A binder to this site on a coil-containing protein from unclassified Caudoviricetes had to satisfy several kinds of chemistry at once: a loop rich in aromatic rings, strands offering backbone hydrogen bonds, and helices that mixed acidic, polar and aromatic side chains. All structures and binding effects described here were inferred by computation, not observed in experiments.

Target sequence: MKRQKYVDSLKKGSVLWKVCTYITEDGRRHVDVDRFVVSSIRNLPKPYWNGHTFLRGCIKTIYVRDFDGGKLVSRFTVGDDLPRGFYTTQLQALKFAKFDVENSIKWYEEEIRVKQFSENVMAEYHEELNDHVIMLRNIKGKITKLKKANK

Starting binder sequence: MRRLTRKEQFEVQRRFVELLRRQAEEDPSPEAQRKLSELYDLAEAISSGSFLRAVREFGRALGEENPYYQEMVRVLYG

The 78-residue helical minibinder served as the initial reference, meaning the best design so far. Each step was made from the reference and compared with it. Residues belong to the binder unless marked as the target's.

Step 1 was A24→E + L36→T + D41→E. A24 in helix 1 and L36 in helix 2 had rested against target W49, while D41 hydrogen-bonded to target H52. Predicted binding was far weaker. The variant could not be placed reliably on the target, so poorer burial of the tryptophan by polar side chains was only a possible explanation.

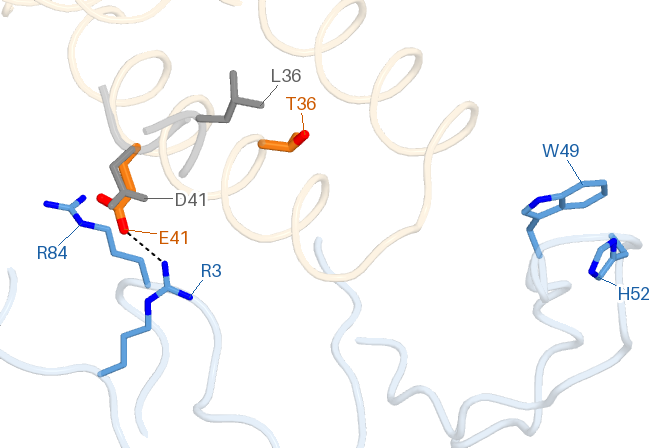
D41→E and L36→T near target R3, W49, H52 and R84, with old side chains in gray, new ones in orange and target residues in blue. Dashes in these pictures mark polar contacts in a single prediction; only those that persist from model to model count as bonds in the text.

Step 2, Q9→F + A45→S + I46→A, changed a helix 1 glutamine that grazed target Y22 and two residues without steady contacts, at the end of helix 2 and in the following loop. The result was a large predicted gain, and this design became the reference. F9 lay against target Y22, and S45 hydrogen-bonded to target R84. A46 fitted against target K18 and C20 and paired its backbone with that of target T21. The smaller alanine may have let the loop approach the strand, although no edit was tested alone.

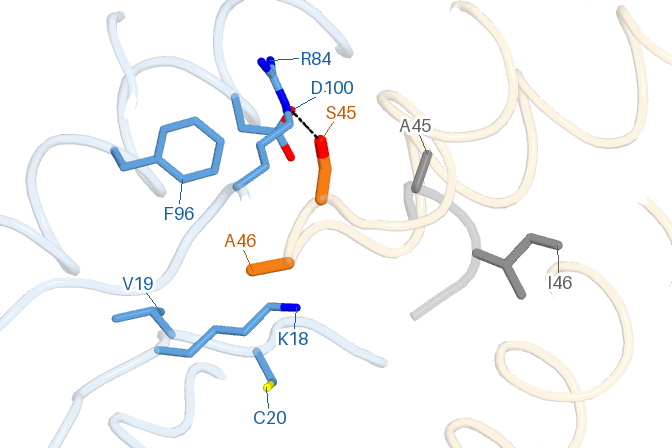
I46→A and A45→S near target K18, C20 and R84, with the old binder overlaid on the new pose.

Step 3 combined R3→Q + R21→F + R56→S. R3, near the N-terminus, had formed a salt bridge with target E127, and R21 in helix 1 had touched target W49. R56 in helix 3 had engaged target Y125 and E128. A large predicted loss followed. F21 still met the tryptophan, but Q3 retained only target I23 and S56 had no steady partner, suggesting that the two missing salt bridges mattered.

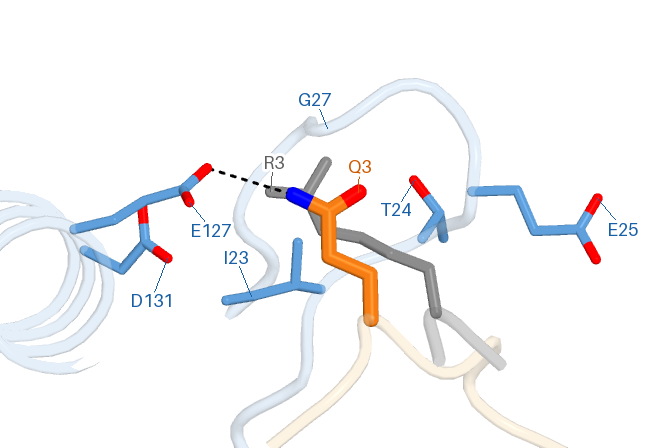
R3→Q beside target I23, E25 and E127.

In step 4, R14→S + R53→K replaced a helix 1 arginine near the like-charged target K71 and a helix 3 arginine lying on target W107. Predicted binding was essentially unchanged, and the reference was kept. S14 made no steady contact, while K53 still covered the indole, a role that either long side chain could apparently fill.

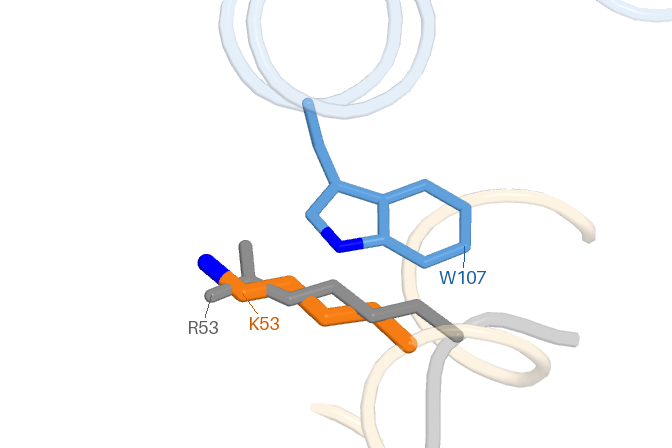
R53→K beside target W107.

Step 5 was D41→K + R56→Y. D41 had bonded to target R3 and H52, and R56 to target Y125 and E128. The predicted effect was strongly negative. K41 sat against target R84, and Y56 only brushed target K115. Exchanging two salt bridges for a pairing of positive charges was the likely cost.

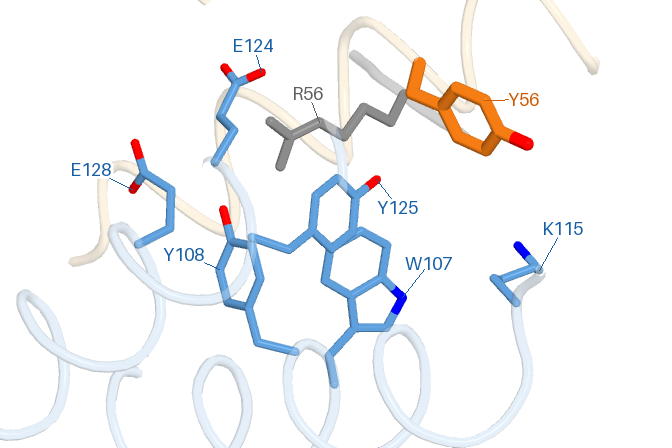
R56→Y among target K115, Y125 and E128.

Step 6 altered helix 3 through L52→R + E57→F. L52 had lightly touched target Y108 and E128, and E57 had hydrogen-bonded to target W107. Predicted binding was much weaker. R52 formed no salt bridge with the nearby glutamate, and F57 found no steady partner. Phenylalanine could not replace the carboxylate's hydrogen bond, which may have contributed.

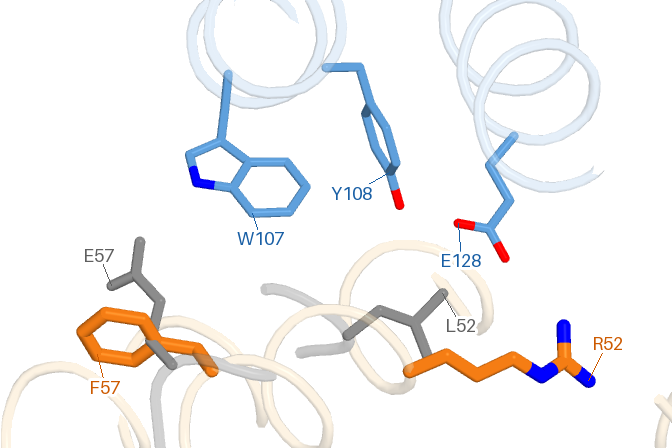
L52→R and E57→F near target W107, Y108 and E128.

Step 7 introduced R3→K + S50→A + E57→Y. R3 had contacted target I23, T24, E25 and E127, while in helix 3, S50 and E57 had hydrogen-bonded to target D100 and W107, respectively. The predicted loss was large. K3 kept the salt bridge and Y57 the hydrogen bond, leaving lysine's reduced packing and the missing serine hydroxyl as plausible causes.

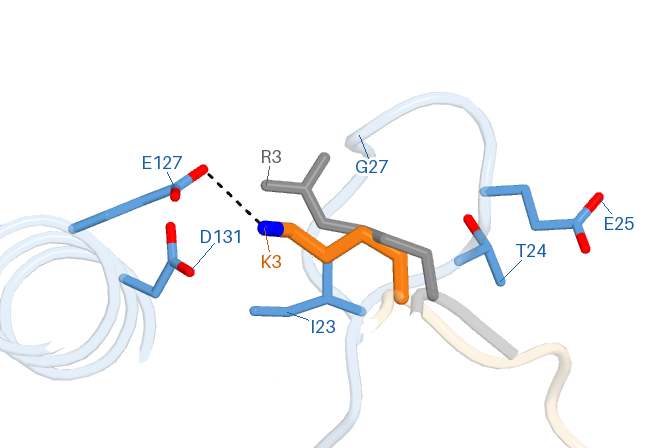
R3→K beside target I23, T24, E25 and E127.

Step 8 was R6→F + E44→D. R6 in helix 1 had lain on target Y22 while forming salt bridges with target D32 and D34, and the backbone of E44 in helix 2 had bonded to target K18. Predicted binding fell sharply. F6 preserved only the packing, and D44 lost the backbone bond. An aromatic ring probably could not substitute for a positive charge beside two aspartates, though either edit could have been responsible.

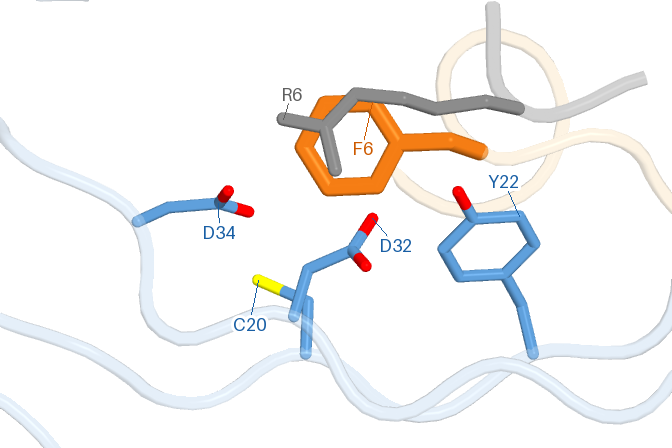
R6→F near target Y22, D32 and D34.

Step 9 combined Q33→N + L36→F + Y77→A. Q33 in helix 2 had skimmed target W49 and F54, L36 had rested on that tryptophan, and Y77 in helix 4 had just reached target E124. The predicted effect was strongly negative. N33 gained hydrogen bonds to target W49 and H52, F36 kept its packing, and A77 had no steady contact. These contacts did not explain the loss.

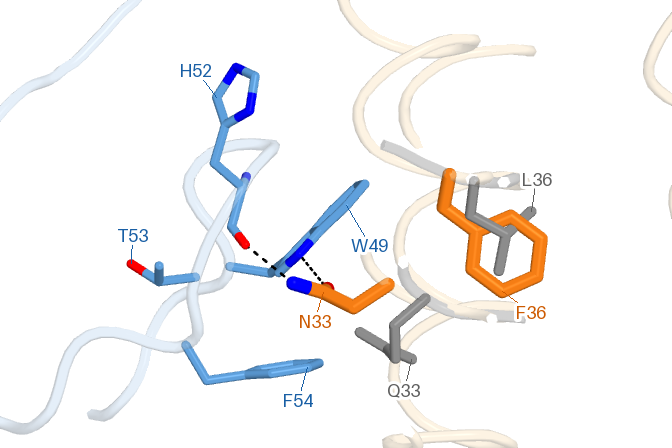
Q33→N and L36→F near target W49, H52 and F54.

In step 10, E11→Y + A24→V + A46→R changed a helix 1 glutamate grazing target K71 and the alanines facing target W49 and target K18 and C20. Predicted binding was far weaker. Y11 lacked a steady partner, and V24 still touched the tryptophan. R46 retained the strand contacts but brought bulk and positive charge beside target K18, a likely penalty.

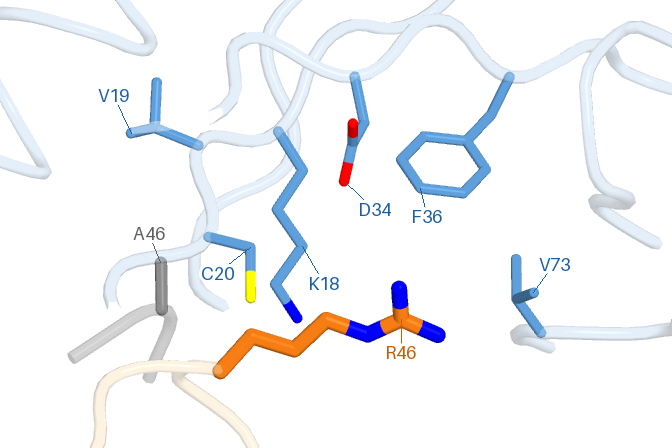
A46→R beside target K18, V19 and C20.

Step 11 was A24→E + S37→R. A24 had contacted target W49, and S37 in helix 2 had touched target H52 and bonded to the backbone of target G51. A large predicted loss resulted. Neither new residue held a contact, and E25 came away from target F54, suggesting that long, charged side chains fitted this part of the aromatic loop poorly.

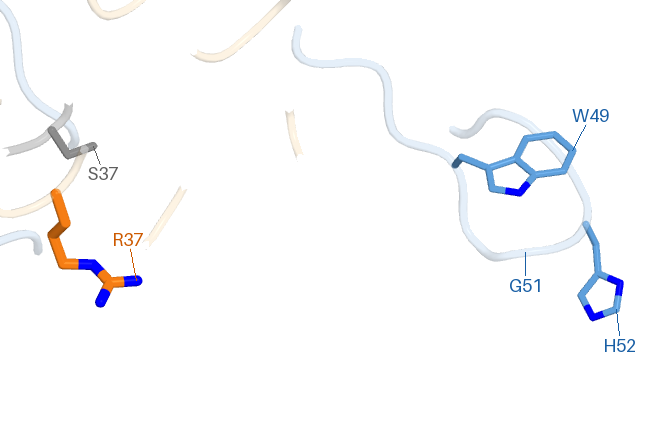
S37→R near target W49, G51 and H52.

Step 12, R3→D + A24→G + E44→D, altered the residues that met target E127, W49 and K18, respectively. Predicted binding was much weaker, and no reliable bound arrangement emerged. Reversing the charge beside target E127 could have contributed, but there were no dependable contacts to support that idea.

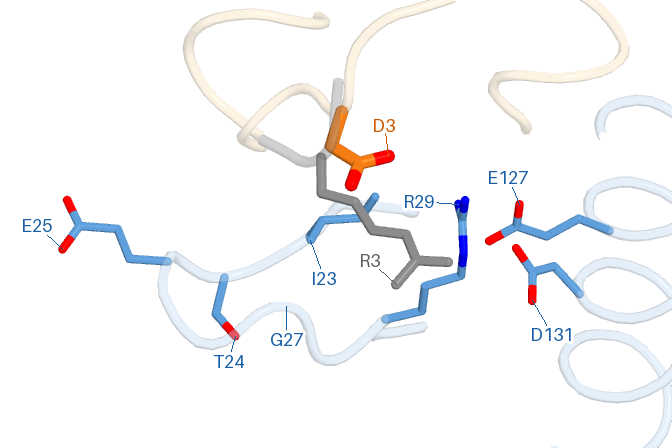
R3→D near target E25, E127 and D131.

Step 13 joined E11→Y + R56→Q + Y77→R. E11 and Y77 had made glancing contacts with target K71 and E124, whereas R56 had bonded to target Y125 and E128. The predicted loss was large. Q56 kept the hydrogen bond to the tyrosine and touched target W107, while Y11 and R77 had no steady partners. The inability of neutral glutamine to form the salt bridge was a plausible cause.

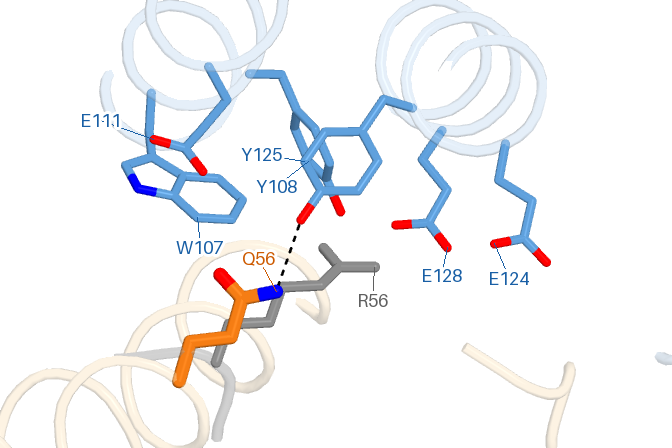
R56→Q among target W107, Y125 and E128.

Step 14 was Y40→F + A46→L. Y40 in helix 2 had lain along target W49, N50 and G51, and A46 against target K18, C20 and T21. The predicted effect was strongly negative. Both replacements kept these partners, although R60 lost a hydrogen bond to target Y125. The local contacts offered no clear reason, but leucine's bulk may have shifted the binder.

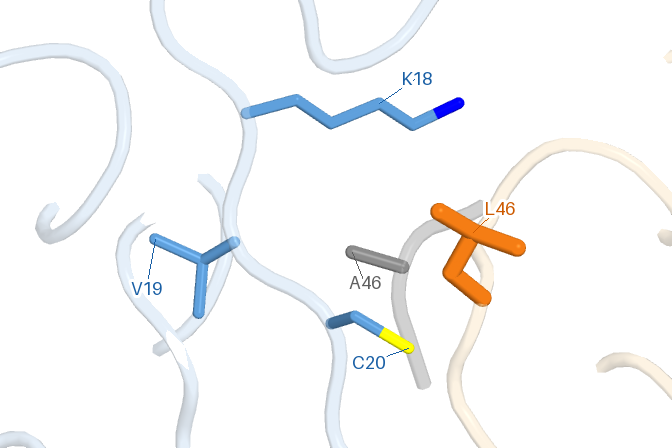
A46→L beside target K18, V19 and C20.

Step 15 applied A24→R + R56→E to the alanine on target W49 and the arginine paired with target E128. Predicted binding weakened greatly. R24 held no steady contact, and E56 touched only target W107. Crowding at the aromatic loop and repulsion from the target's glutamates were both reasonable explanations.

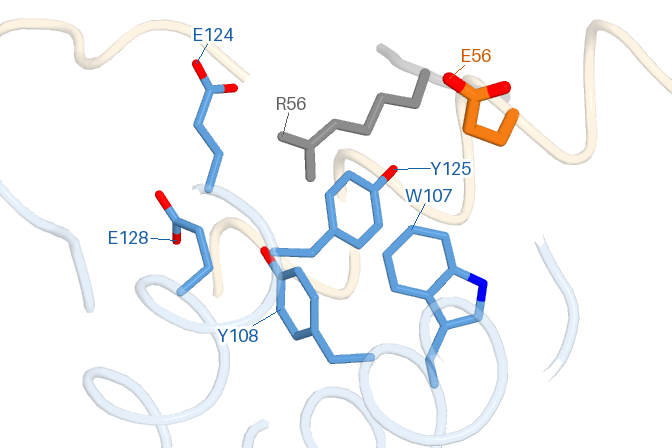
R56→E among target W107, E124, Y125 and E128.

Step 16 was E11→F + R21→T + L36→G. E11 had brushed target K71, and both R21 and L36 had leaned on target W49. The predicted effect was negative. F11 had no steady partner, T21 stayed on the tryptophan, and G36 scarcely reached it. Glycine may have loosened helix 2, though its effect was not isolated.

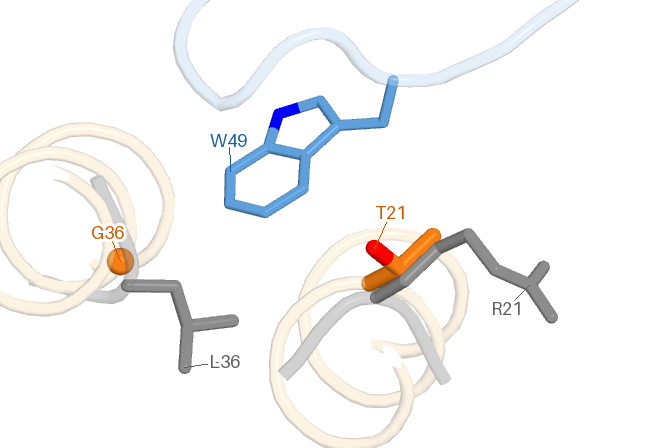
R21→T and L36→G around target W49.

In step 17, F10→M + E44→F replaced a helix 1 ring resting on target C20 and the glutamate whose backbone bonded to target K18. Predicted binding was weaker. Both contacts survived, but hydrogen bonds from S48, E57 and R60 to target T21, W107 and Y125 were lost, which suggested an indirect disturbance of helix 3.

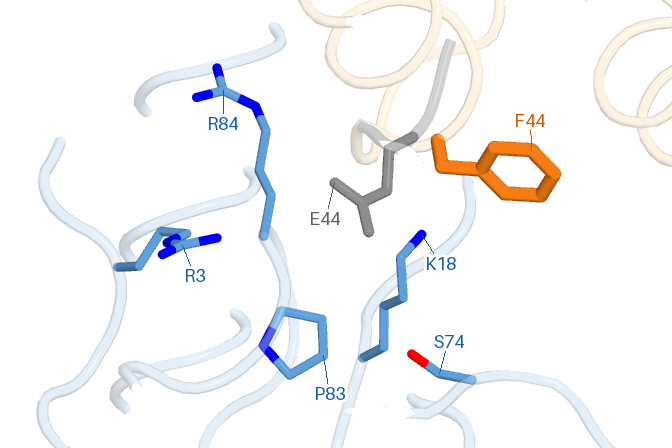
E44→F near target K18, P83 and R84.

Step 18 was E44→Q + S47→N. E44 had made its backbone bond to target K18, while S47, in the loop before helix 3, had only grazed target T21, D100 and S104. There was a predicted gain, and the design became the reference. Q44 kept the backbone bond. N47 hydrogen-bonded to target T21, S104 and H132 and to the backbone of target D100. Its longer amide, both donor and acceptor, probably bridged groups that serine reached poorly, although the two edits were not separated.

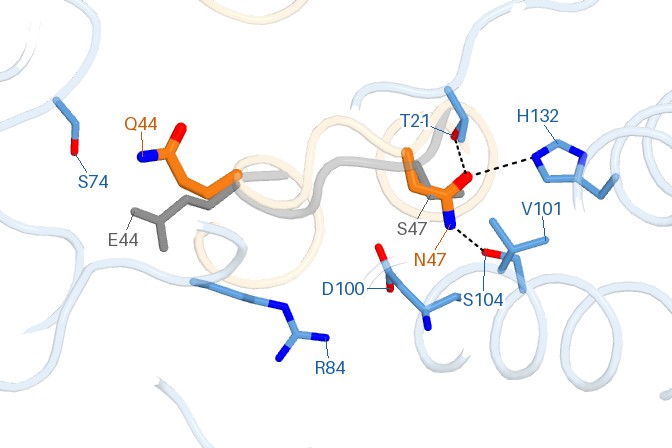
S47→N and E44→Q near target T21, R84, D100, S104 and H132.

The best design overall came from step 18 and carried Q9→F + E44→Q + A45→S + I46→A + S47→N. Its interface was modelled with confidence, and its predicted binding was far stronger than that of the starting binder.

Final binder sequence: MRRLTRKEFFEVQRRFVELLRRQAEEDPSPEAQRKLSELYDLAQSANSGSFLRAVREFGRALGEENPYYQEMVRVLYG

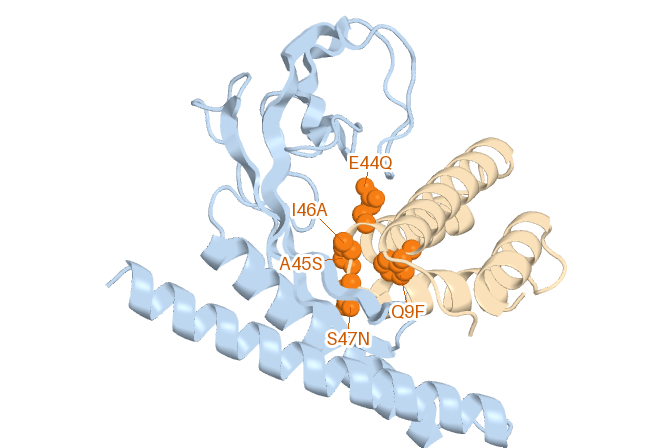
The final complex, with the target in pale blue, the binder in pale orange and the side chains that differ from the start as orange spheres.

The predictions favored a compact, polar segment at positions 44 to 50. Alanine at 46 fitted against the target strand, the backbones of A46 and S48 paired with target T21, and asparagine at 47 linked that strand to the target's helices. Serines at 45 and 50 bonded to target D100. Aromatic F9 and F10 covered target Y22, while small A24 and S37 and aromatic Y40 met the loop around target W49. Arginines suited the acidic patches, with R6 at target D32 and D34 and R56 at target E124 and E128. D41 and E57 supplied hydrogen bonds to target H52 and W107.

The predictions disfavored designs with bulk at 46, any tested replacement of A24, positive charge at 37 or 41, or loss of arginine at 3, 6 or 56. Because every step combined edits, these preferences remained inferences about individual positions.